# Shaping a minibinder against acetophenone carboxylase

A threonine on a strand of bacterial acetophenone carboxylase lay at the heart of the site occupied by an 87-residue minibinder. Each of the binder's three helices reached it, with aromatic rings against it and hydrogen bonds to both its hydroxyl and its backbone. Around it, the target offered nonpolar patches and a loop rich in acidic residues.

Target sequence: MSTRQSRTLIIENGSTCCAECKKAIAPAGTSWKSGAALSRTKVIDIPGSTSSTHPDVEIRHFSCPACGALLDSETALPEDPFLDDILTNK

Starting binder: SLREKIIEEKAERMLKLIISFYRMLGVELTEEYKYDYKREPRLYLMAGPGAAMKLYGRWYRVMKRLVDSGSLPEEFLEELKEIFDVN

A model of the two together, with the target as the first chain:
């Protein structure tokens, strides 16, 4: 039995899973982004960005560790915690 | 419901603001990113005022850093405040 958590995540057998390949990433209700494959790209390093871009702003990509499907993206400064608990906590 | 319609409108405004934010930095978002960046404000606004302020705080810190460095117009902070009903 599974429940849709987002376009890219389902809850199945008590775990948050990749919807594409069904890989269990984290226990349901916990921080799933800590179990995902994380890639950070500084916006200043993106081709086409300007020299006036703040060097610390980054895009975080969270991908399935098994199949590589992009699960979520967020904009952050390096010290910011992940935005990953809103649905899984309550 | 009226609440859900208001939240969807604010999520759309937030998506447009994020697109404009990245364009100011020279970045054109792809359609996959636009989906994520509309989903984000919709979920946080639906979860209640505490969650909404958490998302507001994240974007405020990001945008304020750039406004202070001269990389982003102050109007971005003003629109952010309007979307999240911050005085």
């Amino acid at each position: 039995m599974s429940t849709r958590q987002s376009r890219t995540l389902i809850i199945e057998n008590g775990s948050t899973c990749c919807a594409e390949c069904k890989k269990a990433i984290a226990p349901a209700g916990t921080s799933w982004k800590s179990g995902a494959a994380l890639s950070r790209t500084k916006v200043i390093d993106i081709p086409g960005s300007t020299s006036s871009t703040h060097p610390d702003v980054e895009i975080r990509h969270f991908s399935c560790p098994a199949c590589g499907a992009l699960l979520d993206s967020e904009t952050a400064l390096p010290e910011d915690p992940f935005l990953d608990d809103i649905l899984t906590n309550k | 419901s009226l609440r859900e319609k208001i939240i969807e409108e604010k999520a759309e405004r937030m998506l447009k603001l994020i697109i404009s934010f990245y364009r100011m930095l020279g970045v054109e978002l792809t359609e996959e990113y636009k989906y994520d960046y509309k989903r984000e404000p919709r979920l946080y606004l639906m979860a209640g005022p505490g969650a909404a302020m958490k998302l507001y705080g994240r974007w405020y810190r990001v945008m304020k850093r750039l406004v202070d460095s001269g990389s982003l117009p102050e109007e971005f902070l003003e629109e952010l405040k309007e979307i999240f009903d911050v005085n």

Every structure and change in binding described here was predicted by computer, not observed in an experiment. Each step applied one or more swaps to the working design, the best binder up to that point, and was judged against it.

## Helix 3 and the loop beyond it

Changing serine 71 to threonine left predicted binding about the same. In the loop after helix 3, the binder's Ser71 had formed a hydrogen bond to the backbone of target Ser52, whereas threonine only grazed target Thr53 and His54. That bond seemed dispensable in this setting, but the swap offered no gain and serine stayed.

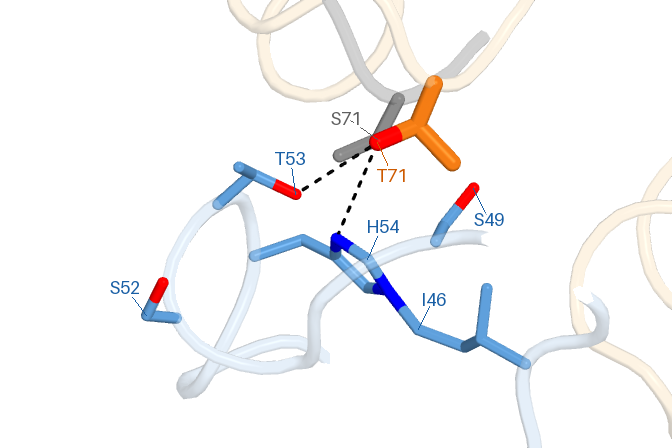
Serine 71 to threonine, with the old side chain in gray, the new one in orange, and target residues including Ser52, Thr53 and His54 in blue. The close-ups each come from a single predicted structure, whose polar contacts are dashed; the description keeps to bonds found in a majority of the models.

Lysine 54 to serine, in helix 3, made no appreciable difference to the prediction. Either side chain merely brushed target Leu83, suggesting that length and charge mattered little here. Lysine was retained.

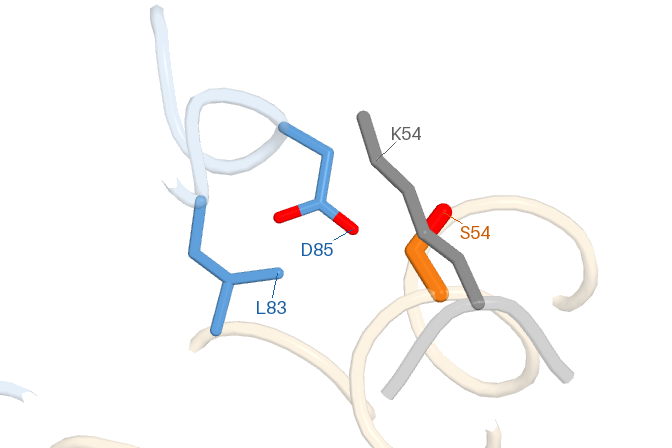
Lysine 54 to serine beside target Leu83 and Asp85.

With arginine 61 to glycine, the modelled interface held level. The arginine's salt bridges to target Glu79 and Asp80 gave way to a faint contact with target Leu77. Salt bridges often contribute little when water competes for their charges, which may explain the tolerance. The swap was not adopted.

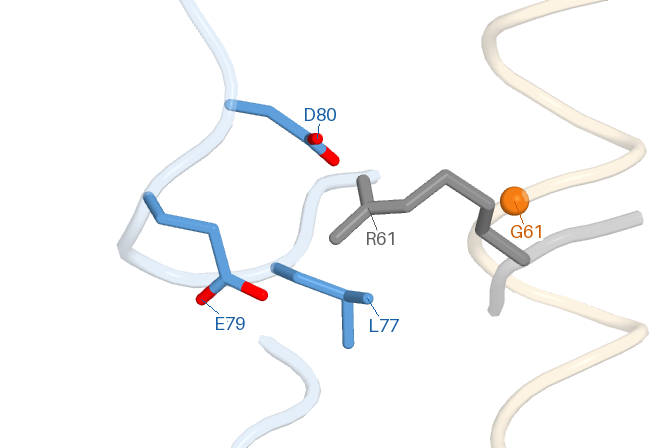
Arginine 61 to glycine near target Leu77, Glu79 and Asp80.

A step combining tyrosine 22 to phenylalanine, arginine 58 to isoleucine and valine 62 to isoleucine came out far behind in the prediction. On helix 1, binder Tyr22 had rested on target Ile59 and Thr75 and hydrogen-bonded to the latter. Binder Arg58 had paired with target Glu74 and Asp80, while binder Val62 fitted against target Val57 and Ala76. The variant could not be placed reliably on the target and was discarded. The missing hydroxyl, lost charge and added bulk were all possible causes.

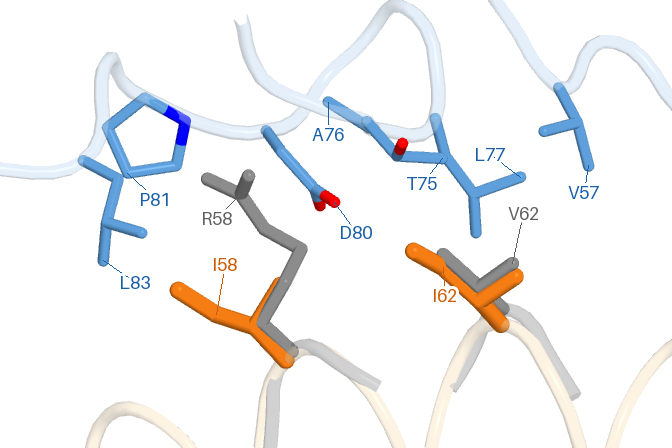
Arginine 58 to isoleucine and valine 62 to isoleucine, with target Val57, Thr75, Ala76 and Asp80.

## Helix 2 along the target strand

Together, aspartate 36 to lysine, tyrosine 37 to glutamine and glutamate 40 to isoleucine were predicted to impair binding. Binder position 36 traded a hydrogen bond to the backbone of target Ser73 for packing against target Leu70. Position 37 lost its hold on target Glu74 and Thr75, and position 40 remained only loosely in touch. Binder Tyr33 also lost its bond to target His61. Weaker attachment along the strand was a plausible cause, and the set was dropped.

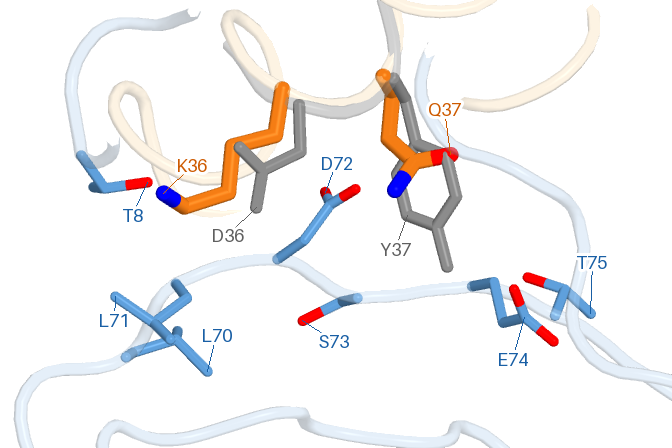
Aspartate 36 to lysine and tyrosine 37 to glutamine along target Leu70 through Thr75.

Tyrosine 37 to lysine, made alone, came out even in the prediction. The ring had lain against target Glu74 and Thr75, with hydrogen bonds to the threonine's side chain and backbone. Lysine bonded to the backbone of target Ser73 instead, so one attachment to the strand may have substituted for another. The working design was unchanged.

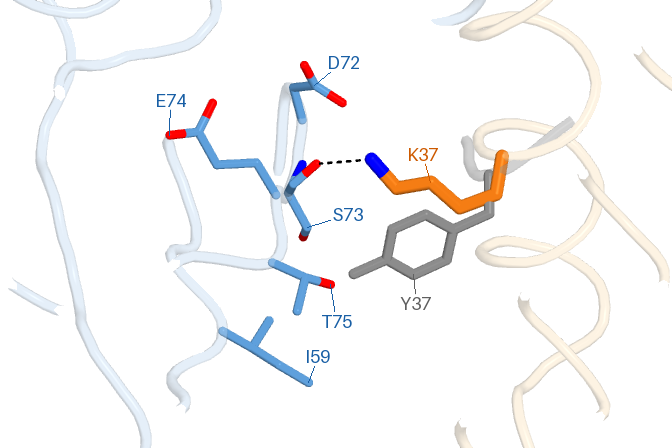
Tyrosine 37 to lysine with target Ser73, Glu74 and Thr75.

Predicted binding was likewise unmoved by tyrosine 33 to aspartate. Tyrosine had leaned on target His61 and Ser73 and hydrogen-bonded to the histidine. Aspartate bonded to both, and binder Val62 gained contact with target Thr75. These gains apparently offset the loss of the ring, but the swap was not carried forward.

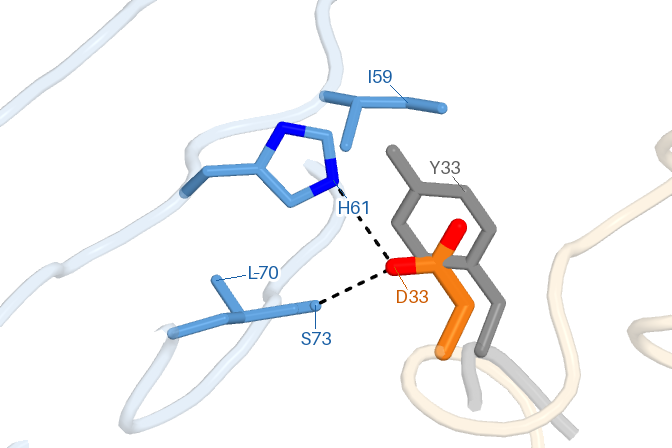
Tyrosine 33 to aspartate beside target His61 and Ser73.

## The target loops flanking the strand

The modelled interface deteriorated when tyrosine 35 to aspartate, arginine 61 to tyrosine and serine 71 to aspartate were combined. Binder position 35 let go of target Arg7, position 61 exchanged its salt bridges for packing against target Asp80, and position 71 left the backbone of target Ser52 to lie against target His54. The binder shifted, bringing its Phe21 and Leu25 onto target Val57 while its Tyr33 lost the bond to target His61. No single swap could be blamed, and none was kept.

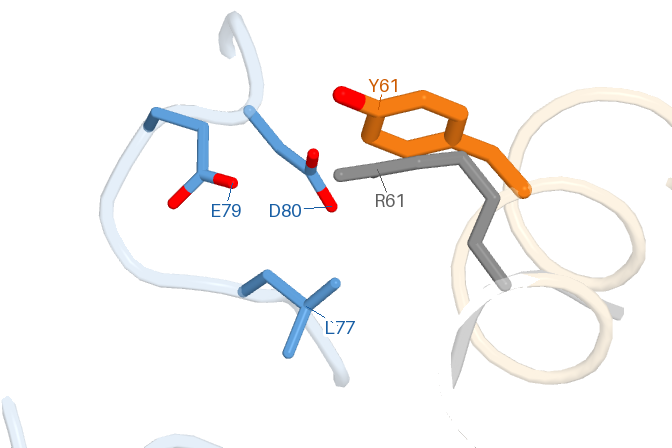
Arginine 61 to tyrosine near target Leu77, Glu79 and Asp80.

Serine 71 to glutamate neither helped nor hurt predicted binding. In place of the bond to target Ser52, the longer side chain hydrogen-bonded to target Ser51 and Thr53 and rested against the latter. Binder Tyr22 also picked up target Val43. This hydroxyl-rich target loop seemed able to accommodate different polar partners, and serine remained.

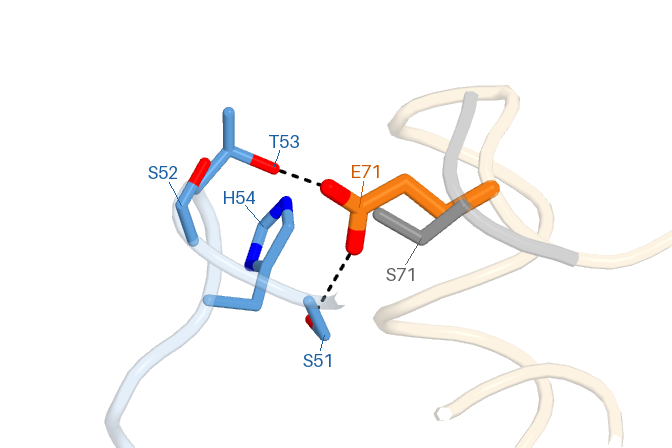
Serine 71 to glutamate beside target Ser51, Ser52, Thr53 and His54.

Arginine 58 to tyrosine was predicted to impair binding severely. Despite lying near target Arg60, the binder's arginine had formed salt bridges with target Glu74 and Asp80 and hydrogen bonds to the backbone of target Thr75 and Pro81. Tyrosine preserved the Thr75 bond and packing against target Leu83, but a neutral ring could not pair with the acids. The binder moved, and its Tyr22, Leu25 and Val27 lost nonpolar contacts. This single swap, which was rejected, suggested that arginine's charge and spread of hydrogen-bond donors held the whole binder in register.

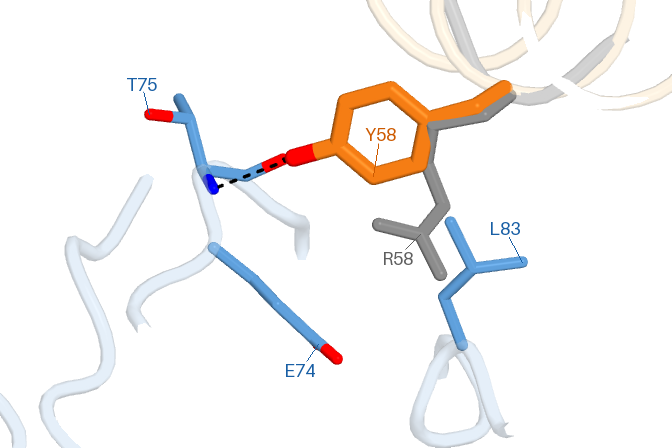
Arginine 58 to tyrosine with target Glu74, Thr75 and Leu83, the old binder superimposed on the new pose.

The combination of leucine 25 to tryptophan, arginine 61 to glutamate and valine 62 to tyrosine fell far behind in the prediction. Binder Leu25 had nestled against target Val43 and Thr53, and binder Val62 against target Val57 and Ala76. Large rings may have overfilled those spaces, while glutamate may have been repelled by target Glu79 and Asp80. No dependable bound arrangement emerged to test these ideas, and the variant was set aside.

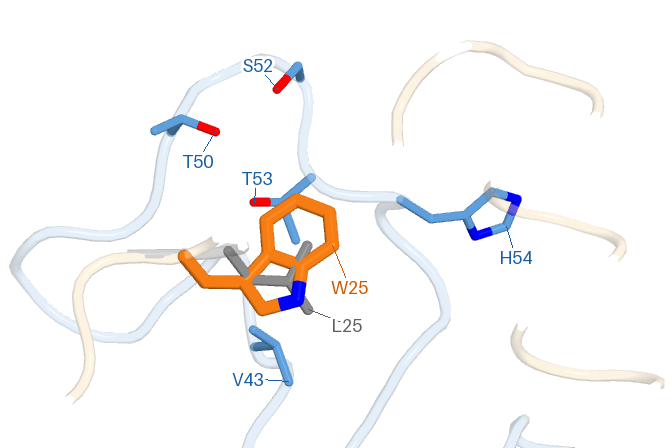
Leucine 25 to tryptophan near target Val43 and Thr53, the variant overlaid on the earlier design's pose.

Arginine 39 to asparagine, leucine 43 to methionine and arginine 65 to phenylalanine made the modelled interface deteriorate sharply. Previously, binder Arg39 had touched target Ser6, binder Leu43 had met target Leu87, and binder Arg65 had lain on target His54 while pairing with target Asp56 and Glu79. Losing a positive charge beside those acids might have mattered, but the variant's placement was too uncertain to tell. The working design stood.

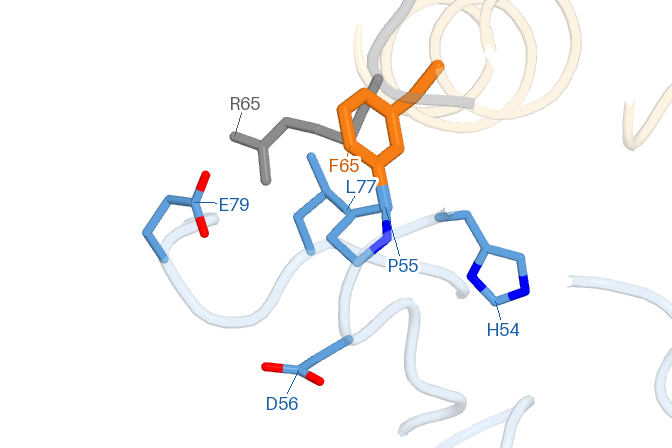
Arginine 65 to phenylalanine with target His54, Asp56 and Glu79.

Combining tyrosine 22 to leucine, valine 62 to tyrosine and arginine 65 to alanine was predicted to impair binding greatly. The swaps removed the hydroxyl that bonded to target Thr75, enlarged the side chain facing target Val57 and Ala76, and deleted the charge beside target Asp56 and Glu79. New contacts could not be assigned with confidence, and the set was rejected. Every enlargement of binder Val62 had accompanied a large predicted loss, though always alongside other swaps.

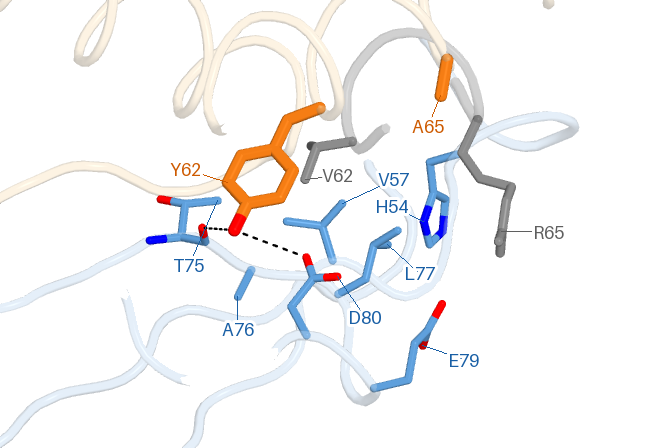
Valine 62 to tyrosine and arginine 65 to alanine, with target His54, Val57, Ala76 and Glu79.

## Around target Asp72 and Ser73

Glutamate 40 to glutamine improved the modelled interface. On helix 2, glutamate had only skimmed target Ser73, Glu74 and Leu83. Glutamine hydrogen-bonded to target Asp72 and the backbone of target Ser73. Elsewhere, binder Asp36 settled against that serine and binder Ser71 gained a bond to target Thr53. An amide has nearly the shape of a carboxylate but is neutral and can donate hydrogen bonds, which probably suited this acidic strand. Gln40 entered the working design.

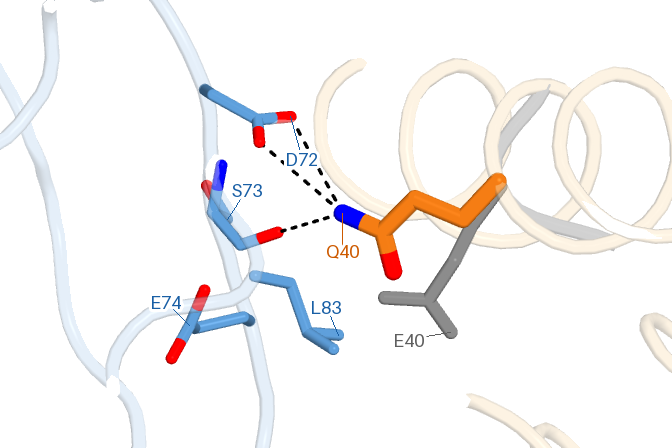
Glutamate 40 to glutamine beside target Asp72, Ser73, Glu74 and Leu83.

Aspartate 36 to asparagine came out behind in the prediction. The binder's aspartate had sat close to the like charge of target Asp72, but it also bonded to the backbone and side chain of target Ser73. Asparagine gained a hydrogen bond to Asp72 and gave up the serine contacts. Those were apparently worth more than relief from repulsion, so aspartate stayed. An awkward-looking charge can still be doing useful work.

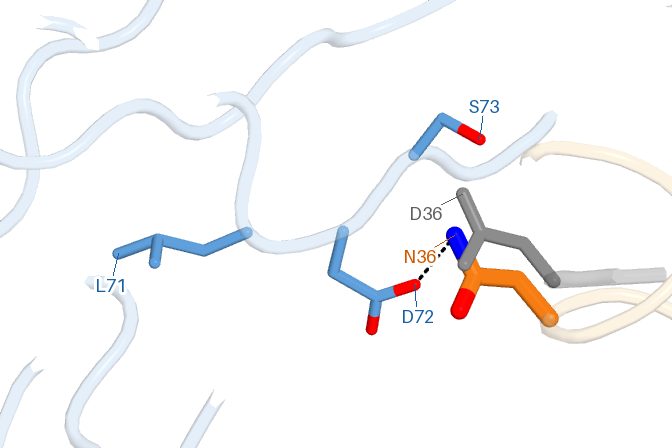
Aspartate 36 to asparagine with target Leu71, Asp72 and Ser73.

## Target His54 and the helical faces

Predicted binding suffered heavily from alanine 51 to leucine, lysine 54 to alanine and arginine 65 to tyrosine, all on helix 3. Binder Ala51 had sat against target Leu87, whereas leucine scarcely reached target Asp84. Binder position 54 stayed marginal. The new tyrosine kept contact with target Leu77 and hydrogen-bonded to target His54, but the salt bridge to target Asp56 disappeared, as did binder Tyr37's packing against target Thr75. Added bulk or lost charge could have been responsible, and the swaps were discarded.

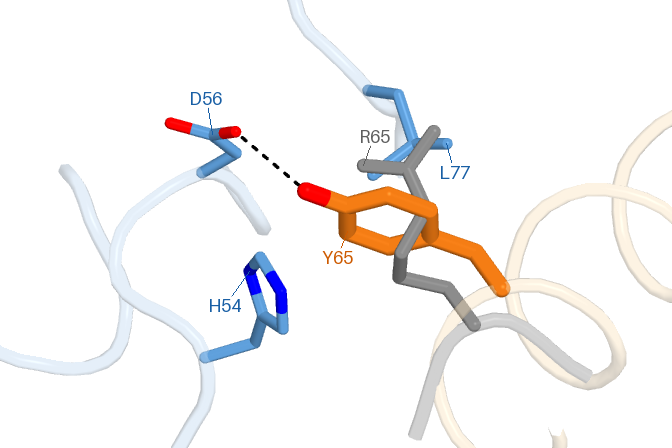
Arginine 65 to tyrosine near target His54, Asp56 and Leu77.

Phenylalanine 21 to methionine, tyrosine 37 to phenylalanine and serine 69 to alanine together came out ahead in the prediction. Binder position 21 had no stable target contact before or after. Without its hydroxyl, the ring at position 37 lost its bonds to target Thr75 and lay against target Ser73 and Glu74. Alanine rested on target His54, which serine had only brushed. Neighboring contacts also rearranged, with binder Leu25 moving from target Val43 to target Thr53. Better nonpolar fit may have outweighed the lost bonds, although no swap was isolated. All three were carried forward.

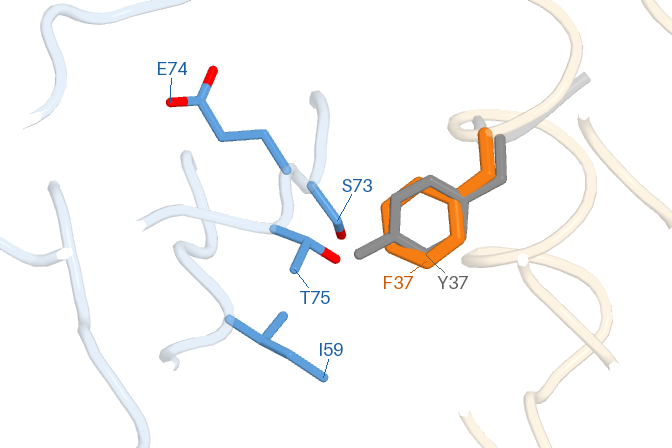
Tyrosine 37 to phenylalanine with target Ile59, Ser73, Glu74 and Thr75.

## Target His61 and the Ser52 loop

Serine 20 to lysine, tyrosine 33 to glutamate and methionine 46 to phenylalanine were jointly predicted to improve binding. Binder positions 20 and 46 made no lasting target contact in either form. Glutamate kept the hydrogen bond to target His61 while shedding the ring's packing against target Ile59, His61 and Ser73. Binder Leu25 regained target Val43, and binder Tyr35 lost a bond to the backbone of target Arg7. The contacts did not clearly explain the gain. The whole set joined the working design.

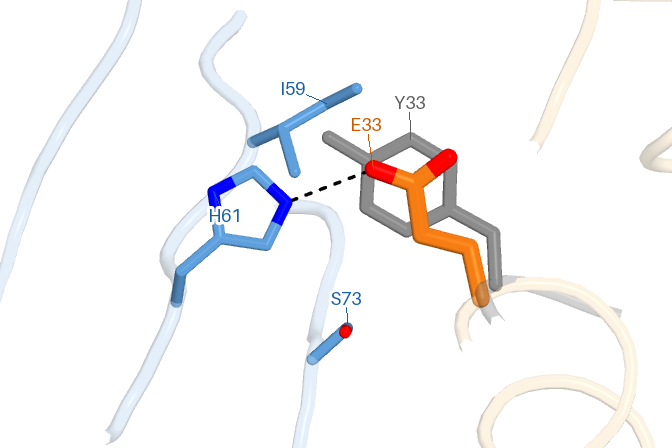
Tyrosine 33 to glutamate beside target Ile59, His61 and Ser73.

With serine 71 to alanine, the modelled interface deteriorated drastically. The binder's serine had by then been hydrogen-bonding to the side chain of target Ser52 and the backbone of target Ser52 and Thr53. Without the hydroxyl, no trustworthy placement was found, and serine was kept. Threonine and glutamate had been tolerated, hinting that polarity mattered more than serine itself. However, threonine had made no such bonds, so the dependence may have arisen only as the design changed.

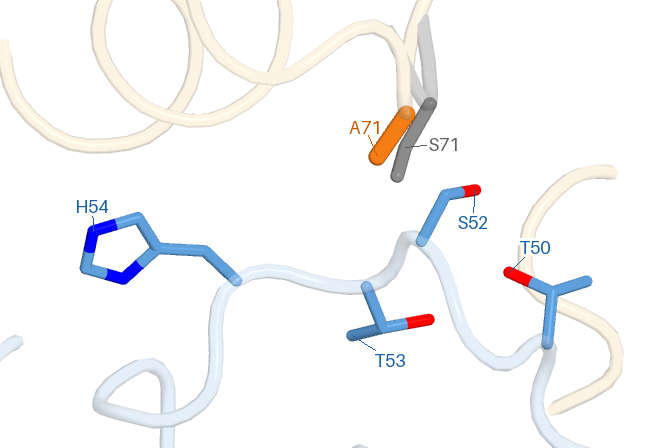
Serine 71 to alanine near target Ser52, Thr53 and His54, the variant overlaid on the earlier design's pose.

## The interface as a whole

The best design combined glutamate 40 to glutamine with the two accepted sets, which supplied Met21, Phe37 and Ala69, then Lys20, Glu33 and Phe46. It came out far ahead of the starting binder in the prediction, with a confidently modelled interface.

Final binder: SLREKIIEEKAERMLKLIIKMYRMLGVELTEEEKYDFKRQPRLYLFAGPGAAMKLYGRWYRVMKRLVDAGSLPEEFLEELKEIFDVN

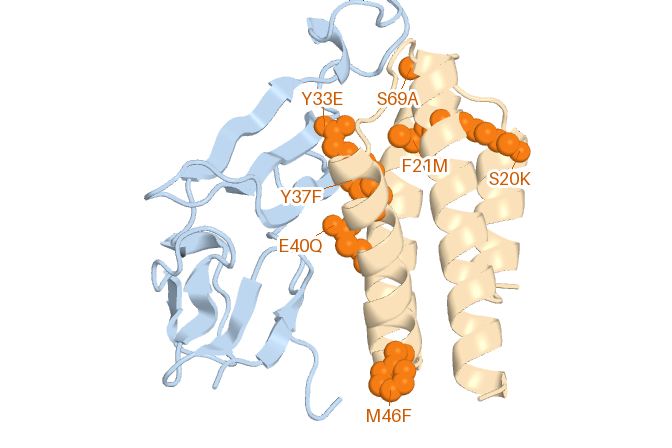
The final complex, with the target in pale blue, the binder in pale orange and side chains that differ from the start as orange spheres.

The predictions favored an arginine at binder position 58, engaging target Glu74, Asp80 and the nearby backbone. Along the strand, they favored aspartate at binder position 36 and a neutral amide at 40, both bonding to target Ser73. At binder position 71 they called for a polar side chain, with serine gripping the target's Ser52 loop in the best design.

Binder Tyr22, Leu25 and Val62 supplied packing around target Val43, Val57 and Thr75, though they were only tested in combinations. Binder positions 33 and 37 were more permissive, ending with a hydrogen-bond partner for target His61 and a plain aromatic ring, respectively. Binder Lys54 and Arg61 could each be shortened at little predicted cost.

The clearest things to avoid were tyrosine at binder position 58, asparagine at 36 and alanine at 71. On the weaker evidence of combined swaps, the predictions also favored keeping position 62 small and position 65 positively charged.